# Editing a helical minibinder against a DUF1579 family protein

Target, a DUF1579 family protein from a Planctomycetota bacterium: MAENTPGPPPPSEHHQRLHDKVGVWDVDCRYFMDPGGDPIAAAGTDEVEALGAFWTTARFRCQVMGNTISGLATTGYDPVRGKYIGTWQDSATPYFYYFEGDMDEDGALVMVGENVDPMSGQLATYRSVERCDGDTRSLELFIEVAPGREVQILEYRYKRAAR

Starting binder, 67 residues: MSEESKKEFLEEMDELRKKAQKYGSEKARKKLQDLYDYVKENPDSINNFYEQLKFVRKAHKIIRDNK

This is the structural model for those sequences.
Amino acid sequence: MAENTPGPPPPSEHHQRLHDKVGVWDVDCRYFMDPGGDPIAAAGTDEVEALGAFWTTARFRCQVMGNTISGLATTGYDPVRGKYIGTWQDSATPYFYYFEGDMDEDGALVMVGENVDPMSGQLATYRSVERCDGDTRSLELFIEVAPGREVQILEYRYKRAAR
Amino acid sequence: MSEESKKEFLEEMDELRKKAQKYGSEKARKKLQDLYDYVKENPDSINNFYEQLKFVRKAHKIIRDNK
Repeated sequence: MAENTPGPPPPSEHHQRLHDKVGVWDVDCRYFMDPGGDPIAAAGTDEVEALGAFWTTARFRCQVMGNTISGLATTGYDPVRGKYIGTWQDSATPYFYYFEGDMDEDGALVMVGENVDPMSGQLATYRSVERCDGDTRSLELFIEVAPGREVQILEYRYKRAAR
Repeated sequence: MSEESKKEFLEEMDELRKKAQKYGSEKARKKLQDLYDYVKENPDSINNFYEQLKFVRKAHKIIRDNK
């Protein structure tokens, strides 16, 4: 009883896995304006750092239609809730984005959040699918537009930057 | 918003307008021309990124809905 480990638990394999994406990435960005239409393409960078053993932080930048869009992300794992957790903020909106989810059977991180859609100003359900495989990563983001119906709003394709 | 950003946005809108002139219906062509003219004559309507995206999305919708 008295010998229970005080304080937070040590890092788990869930925390260790988050550090697979640590590094600097060149990003091919695609933004979808409508289903089946041609995306707007842009180029960006993503700088991912470990924040201790439990988190990553990422500094994202891209140039799209002459705008510089900057973003900050955090990713962690909450062992009490048994969920991966993440946040996002960007320079184009005043909104705080929160996601939580799980790894799927194929090893993709699938996260969901109720977040403000900046195009409408209303809450919408977002779903992200992220993969990381050594020198490449991908992220797909979907928004629910009706019950049971989603549209993809962006896709990022990452390649580890040369040193 | 910079003049460079507004210029690049107008170029994106102009490419959509040209697409409708080449491949679109008369209705799509007219609606896109009206939209393009509005944006060109009202540069303050595109003072931030999401206002720009709203116009791009509207242009794509015009093309899709008025084939």

The target site comprised strand residues Tyr31, Ile40, Val64, Asn67 and Ile69, and loops carrying Met33, Met65, Met119, Asp34 and Asp38, among others. The binder met it with helices 1 and 3. All structures and outcomes described here were predicted by computation, not measured. Each step edited the current lead, the best design up to that point, and was compared with it.

## 1. Pro43 to Val

Binder Pro43, in helix 2, had no stable contact with the target. The Val variant was predicted to bind much more strongly, and it became the current lead. Val43 made no stable contact either, so the interface did not explain the gain. Removing proline's backbone constraint may have helped the binder fold.

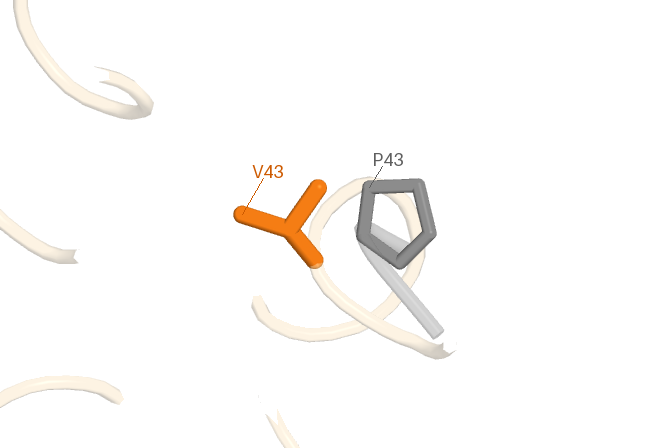
Pro43 to Val, with the old side chain gray and the new one orange; target residues, blue in these close-ups, are too distant to appear. Only one of the repeated predictions is pictured each time, with dashes for its possible hydrogen bonds; the discussion ignores those that don't recur across predictions.

## 2. Met1 to Phe, Ser5 to Glu, Phe49 to Met, Arg57 to Phe

Terminal Met1 grazed target Asn67, while Ser5 in helix 1 touched Gly66 and hydrogen-bonded to Asn67. In helix 3, Phe49 lay against target Val64, Met65, Asn67 and Ile69, and Arg57 against Met33 and Met119. Modelling placed the variant far below the current lead, and it was dropped. No reliable bound arrangement emerged, and no single edit could be blamed.

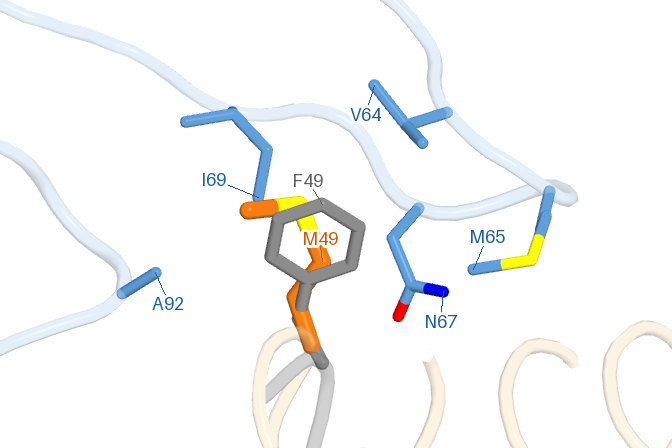
Phe49 to Met, with target Val64, Met65, Asn67 and Ile69.

## 3. Leu53 to Phe

Binder Leu53, in helix 3, rested against target Met33, Met65 and Met119. The edit was expected to lower affinity and was not kept. Phe53 additionally reached target Tyr31, Ile40 and Val64, and binder Tyr50 gained a hydrogen bond to target Asp90, but binder Phe49 lost target Met65. The ring may have been hard to accommodate alongside Phe49.

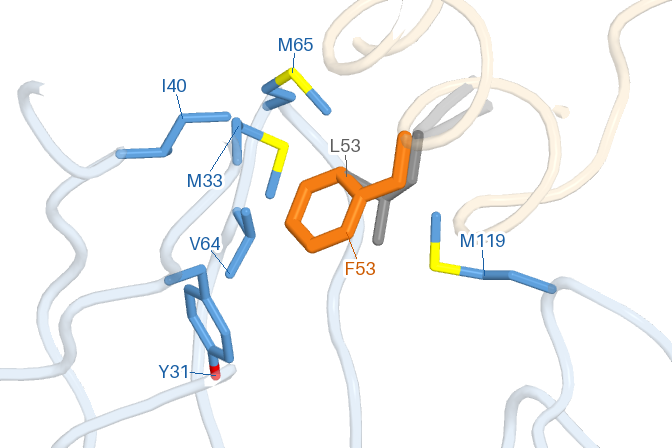
Leu53 to Phe, with target Tyr31, Met33, Ile40, Val64, Met65 and Met119.

## 4. Ser5 to Gly

Binder Ser5 touched target Gly66 and hydrogen-bonded to Asn67. With Gly, predicted binding fell below the current lead, so Ser stayed. Gly5 only brushed target Met65 and Gly66, although binder Val56 gained contact with target Ile40. Glycine, flexible and lacking a side chain, may have loosened helix 1.

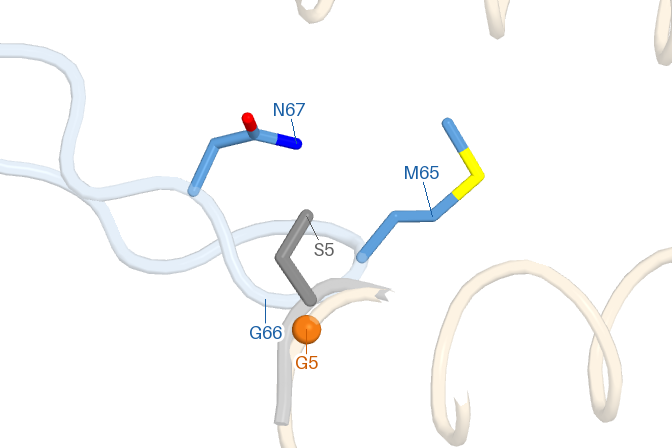
Ser5 to Gly, with target Met65, Gly66 and Asn67.

## 5. Leu53 to Val

Binder Leu53 sat among target Met33, Met65 and Met119. The Val variant was predicted to bind less strongly and was set aside. Val53 kept Met33 and Met119 but lost Met65, suggesting that it was too short to fill this hydrophobic patch.

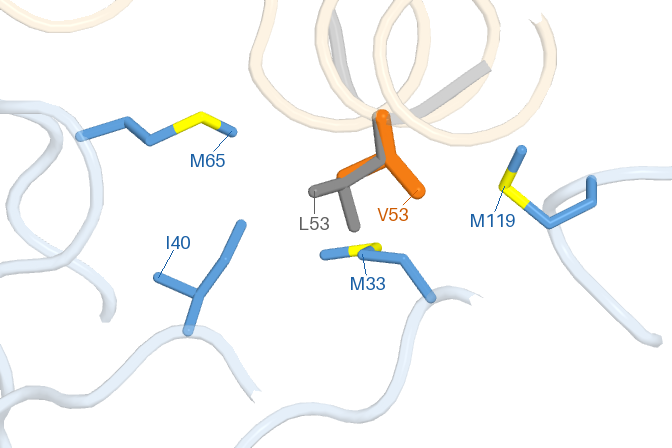
Leu53 to Val, with target Met33, Met65 and Met119.

## 6. His60 to Gln

Binder His60, in helix 3, touched target Met33, Asp34 and Gly37. Modelling placed the Gln variant above the current lead, which it replaced. Gln60 retained Gly37 and hydrogen-bonded to the backbone of target Asp34 and Asp38. Binder Arg57 gained a hydrogen bond to the target Met33 backbone and Val56 reached Ile40, while Phe49 lost target Met65 and Arg64 lost its packing against Asp34. The flexible amide likely suited the loop's exposed backbone better than the ring had.

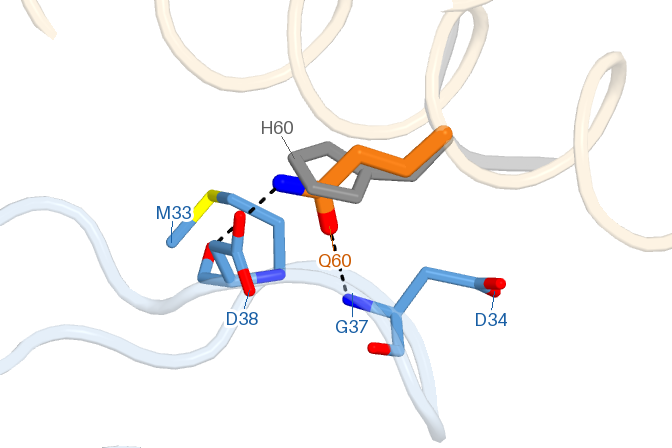
His60 to Gln, with target Met33, Asp34, Gly37 and Asp38.

## 7. Lys61 to Arg

Binder Lys61, in helix 3, made only glancing contact with target Asp34. The edit was expected to leave affinity about intact and was not adopted. Arg61 formed a salt bridge with Asp34, but such pairs often add little when exposed to water.

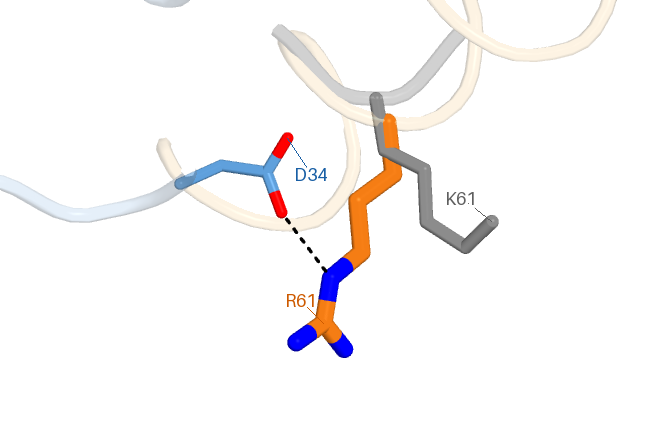
Lys61 to Arg, with target Asp34.

## 8. Ile46 to Val, Phe49 to Leu, Leu53 to Phe, Lys61 to Arg

Binder loop residue Ile46 had no stable target contact. Phe49 touched target Val64, Asn67 and Ile69, Leu53 touched Met33 and Met119, and Lys61 grazed Asp34. Predicted binding rose above the current lead, and all four edits were carried forward.

Val46 stayed clear of the target, Leu49 kept the same partners, and Arg61 formed a salt bridge with Asp34. Phe53 added target Tyr31, Ile40, Val64 and Met65. Binder Gln52 also gained contact with target Met65, and Ser5 a hydrogen bond to its backbone. The smaller Leu49 may have made room for the ring that fared poorly in step 3, but no edit was isolated on this background.

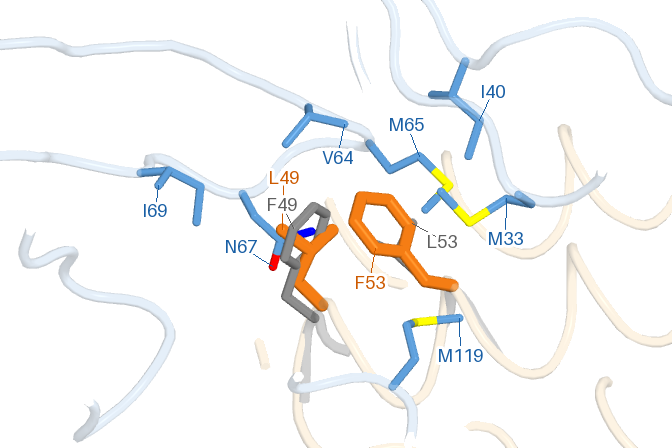
Leu53 to Phe and Phe49 to Leu, with target Met33, Val64, Met65, Ile69 and Met119.

## 9. Ser5 to Ala

Binder Ser5 touched target Gly66 and hydrogen-bonded to Asn67 and the Met65 backbone. The Ala variant was predicted to bind about as strongly, and Ser was retained. Ala5 kept only Gly66, while binder Phe9 and Val56 gained contact with target Met65. The hydrogen bonds thus appeared dispensable, perhaps because alanine, unlike glycine, supports a helix.

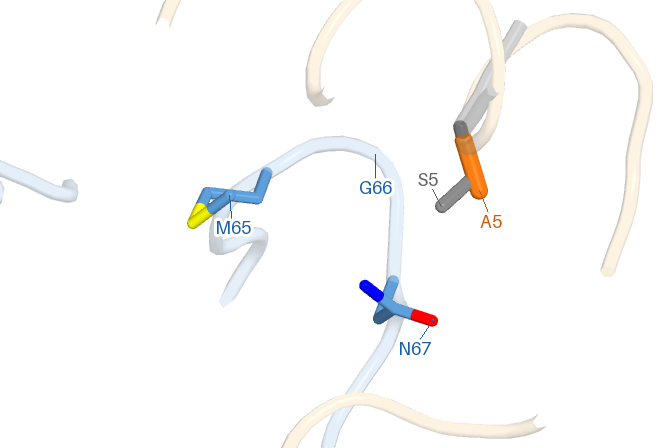
Ser5 to Ala, with target Met65, Gly66 and Asn67.

## 10. Val39 to Ala

Binder Val39, in helix 2, had no lasting target contact. Modelling placed the Ala variant roughly level with the current lead, which stood. Ala39 also stayed off the interface, and the fold apparently tolerated it.

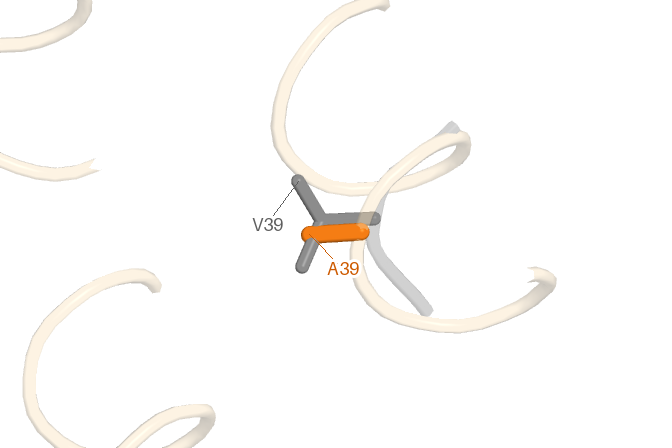
Val39 to Ala, with no target residue near enough to draw.

## 11. Glu8 to Asn, Lys54 to Leu, Arg57 to Glu, Arg64 to Phe

Glu8, in helix 1, touched target Met65 and hydrogen-bonded to the Gly66 backbone. In helix 3, Lys54 and Arg57 touched target Met119, Arg57 also touched Met33 and bonded to its backbone, and Arg64 formed a salt bridge with Asp34. Together the edits were expected to lower affinity, and they were discarded.

Asn8 and Glu57 lost the hydrogen bonds, Glu57 also lost Met119, and Phe64 merely skimmed target Asp34 and Gly36. Leu54 kept Met119. Losing polar contacts and positive charge near an acidic loop may have contributed.

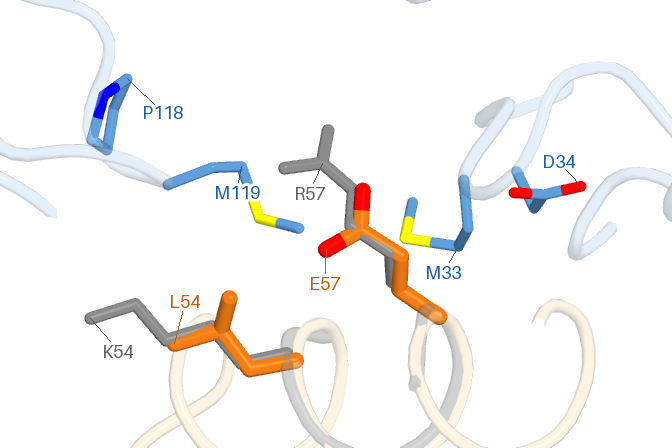
Arg57 to Glu and Lys54 to Leu, with target Met33, Asp34, Pro118 and Met119.

## 12. Leu49 to Ile, Lys54 to Glu, Val56 to Trp, Arg57 to Ile

In helix 3, Leu49 touched target Val64, Asn67 and Ile69, Lys54 touched Met119, and Val56 touched Met33 and Ile40. Arg57 lay against both methionines and bonded to the Met33 backbone. Predicted binding fell far below the current lead, which was kept.

Ile49 and Glu54 retained their partners, Trp56 exchanged Met33 for Met65, and Ile57 touched Met33 and Asp34 without the hydrogen bond. Binder Glu8, Phe53 and Gln60 lost target Met65, Tyr31 and Gly37, respectively. The bulky Trp may have shifted the binder, though its effect was not separable.

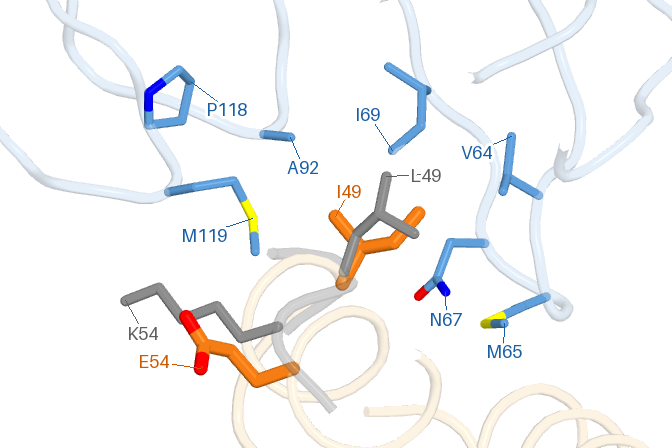
Leu49 to Ile and Lys54 to Glu, with target Val64, Asn67, Ile69 and Met119.

## 13. Ser5 to Asp, Glu8 to Gln, Tyr50 to Phe, Phe53 to Val

Binder Ser5 and Glu8 hydrogen-bonded to the target stretch from Met65 to Asn67. In helix 3, Tyr50 covered target Ala92, Thr93, Pro118 and Met119, and Phe53 filled the patch between Tyr31 and the methionines. The variant was predicted to bind much less strongly and was dropped.

Gln8 and Phe50 preserved their contacts, but Asp5 lost its hydrogen bonds and Val53 reached only Met33 and Met119. Neighbouring contacts also shifted. An underfilled patch would agree with step 5, although the other edits may have contributed.

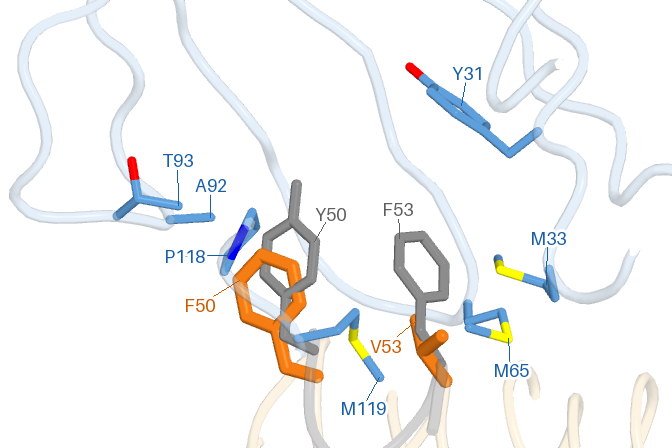
Phe53 to Val and Tyr50 to Phe, with target Tyr31, Met33, Met65, Pro118 and Met119.

## 14. Tyr50 to Val

Binder Tyr50 lay across target Ala92, Thr93, Pro118 and Met119. Modelling placed the Val variant about level with the current lead, and Tyr remained. Val50 touched only Pro118, suggesting that the ring's wider footprint contributed little.

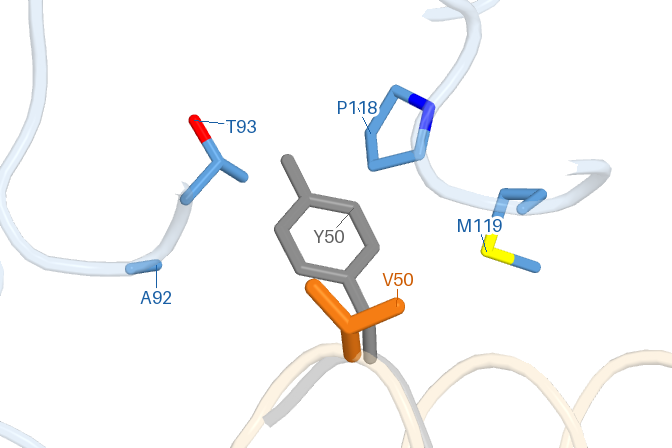
Tyr50 to Val, with target Ala92, Thr93, Pro118 and Met119.

## 15. Phe9 to Val, Phe53 to Tyr, Lys54 to Met, Arg57 to Phe

Phe9, in helix 1, grazed target Met65, and Phe53 occupied the hydrophobic patch. Lys54 touched target Met119, as did Arg57, which also bonded to the Met33 backbone. The edits were expected to lower affinity sharply and were not kept. No dependable complex was modelled. Burying a hydroxyl at position 53 or losing Arg57 could have been costly, but neither was tested alone.

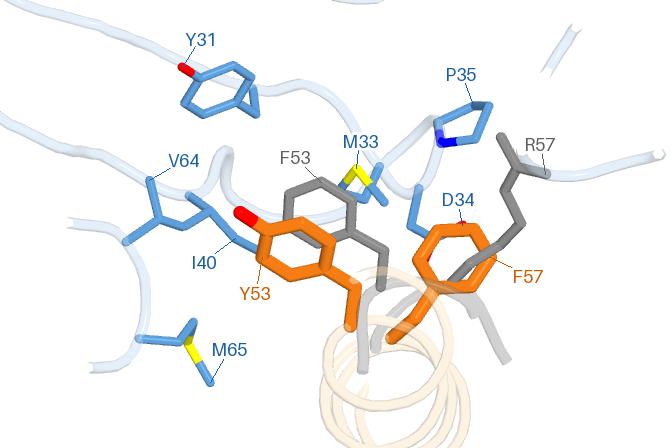
Phe53 to Tyr and Arg57 to Phe, with target Tyr31, Met33, Asp34, Ile40 and Met65.

## 16. Leu49 to Met

Binder Leu49 contacted target Val64, Asn67 and Ile69. With Met, predicted binding was essentially flat, and the current lead stood. Met49 met the same residues, consistent with similarly sized nonpolar side chains being interchangeable here.

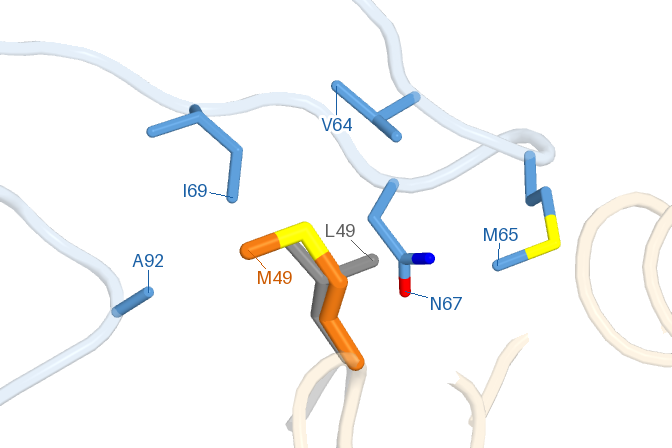
Leu49 to Met, with target Val64, Asn67 and Ile69.

## 17. Lys54 to Arg

Binder Lys54 rested against target Met119. The Arg variant was predicted to bind about as strongly and was not adopted. Arg54 kept that contact and added hydrogen bonds to the backbone of target Pro118 and Met119, perhaps only replacing bonds to water.

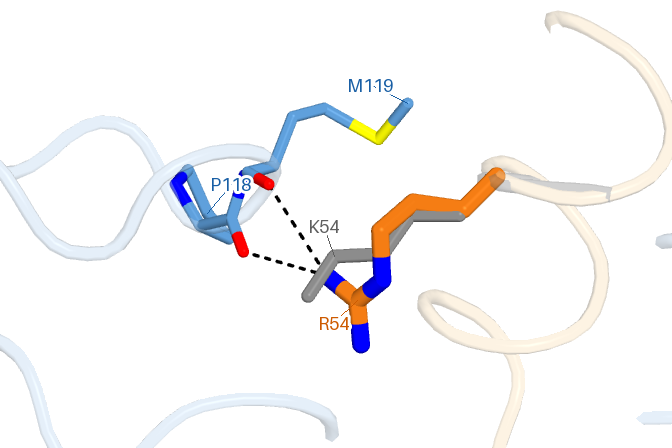
Lys54 to Arg, with target Pro118 and Met119.

## Final design and target preferences

The best design came from step 8 and carried Val43, Val46, Leu49, Phe53, Gln60 and Arg61. It was predicted to bind far better than the start, with a confidently modelled interface.

Final binder: MSEESKKEFLEEMDELRKKAQKYGSEKARKKLQDLYDYVKENVDSVNNLYEQFKFVRKAQRIIRDNK

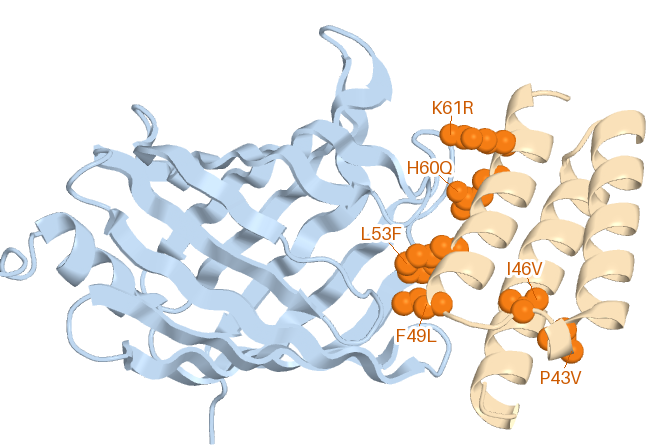
The final complex, target pale blue and binder pale orange, with side chains that differ from the start as orange spheres.

The predictions favored an interface carried by helix 3, with Phe53 among the target's methionines and Tyr31, provided it came with its companion edits, including Leu49. Position 49 accepted Leu or Met against target Val64 and Ile69. Toward the target's acidic loop, they favored Gln60 for backbone hydrogen bonding. Every variant replacing binder Arg57 fared worse, though always alongside other edits. Away from the interface, Val was strongly preferred to Pro at position 43.

Ser or Ala served at binder position 5, Tyr or Val at 50, and Lys or Arg at 54. The predictions disfavored Gly5, Val53, and Phe53 introduced alone beside Phe49, and extra contacts did not by themselves signal stronger modelled binding.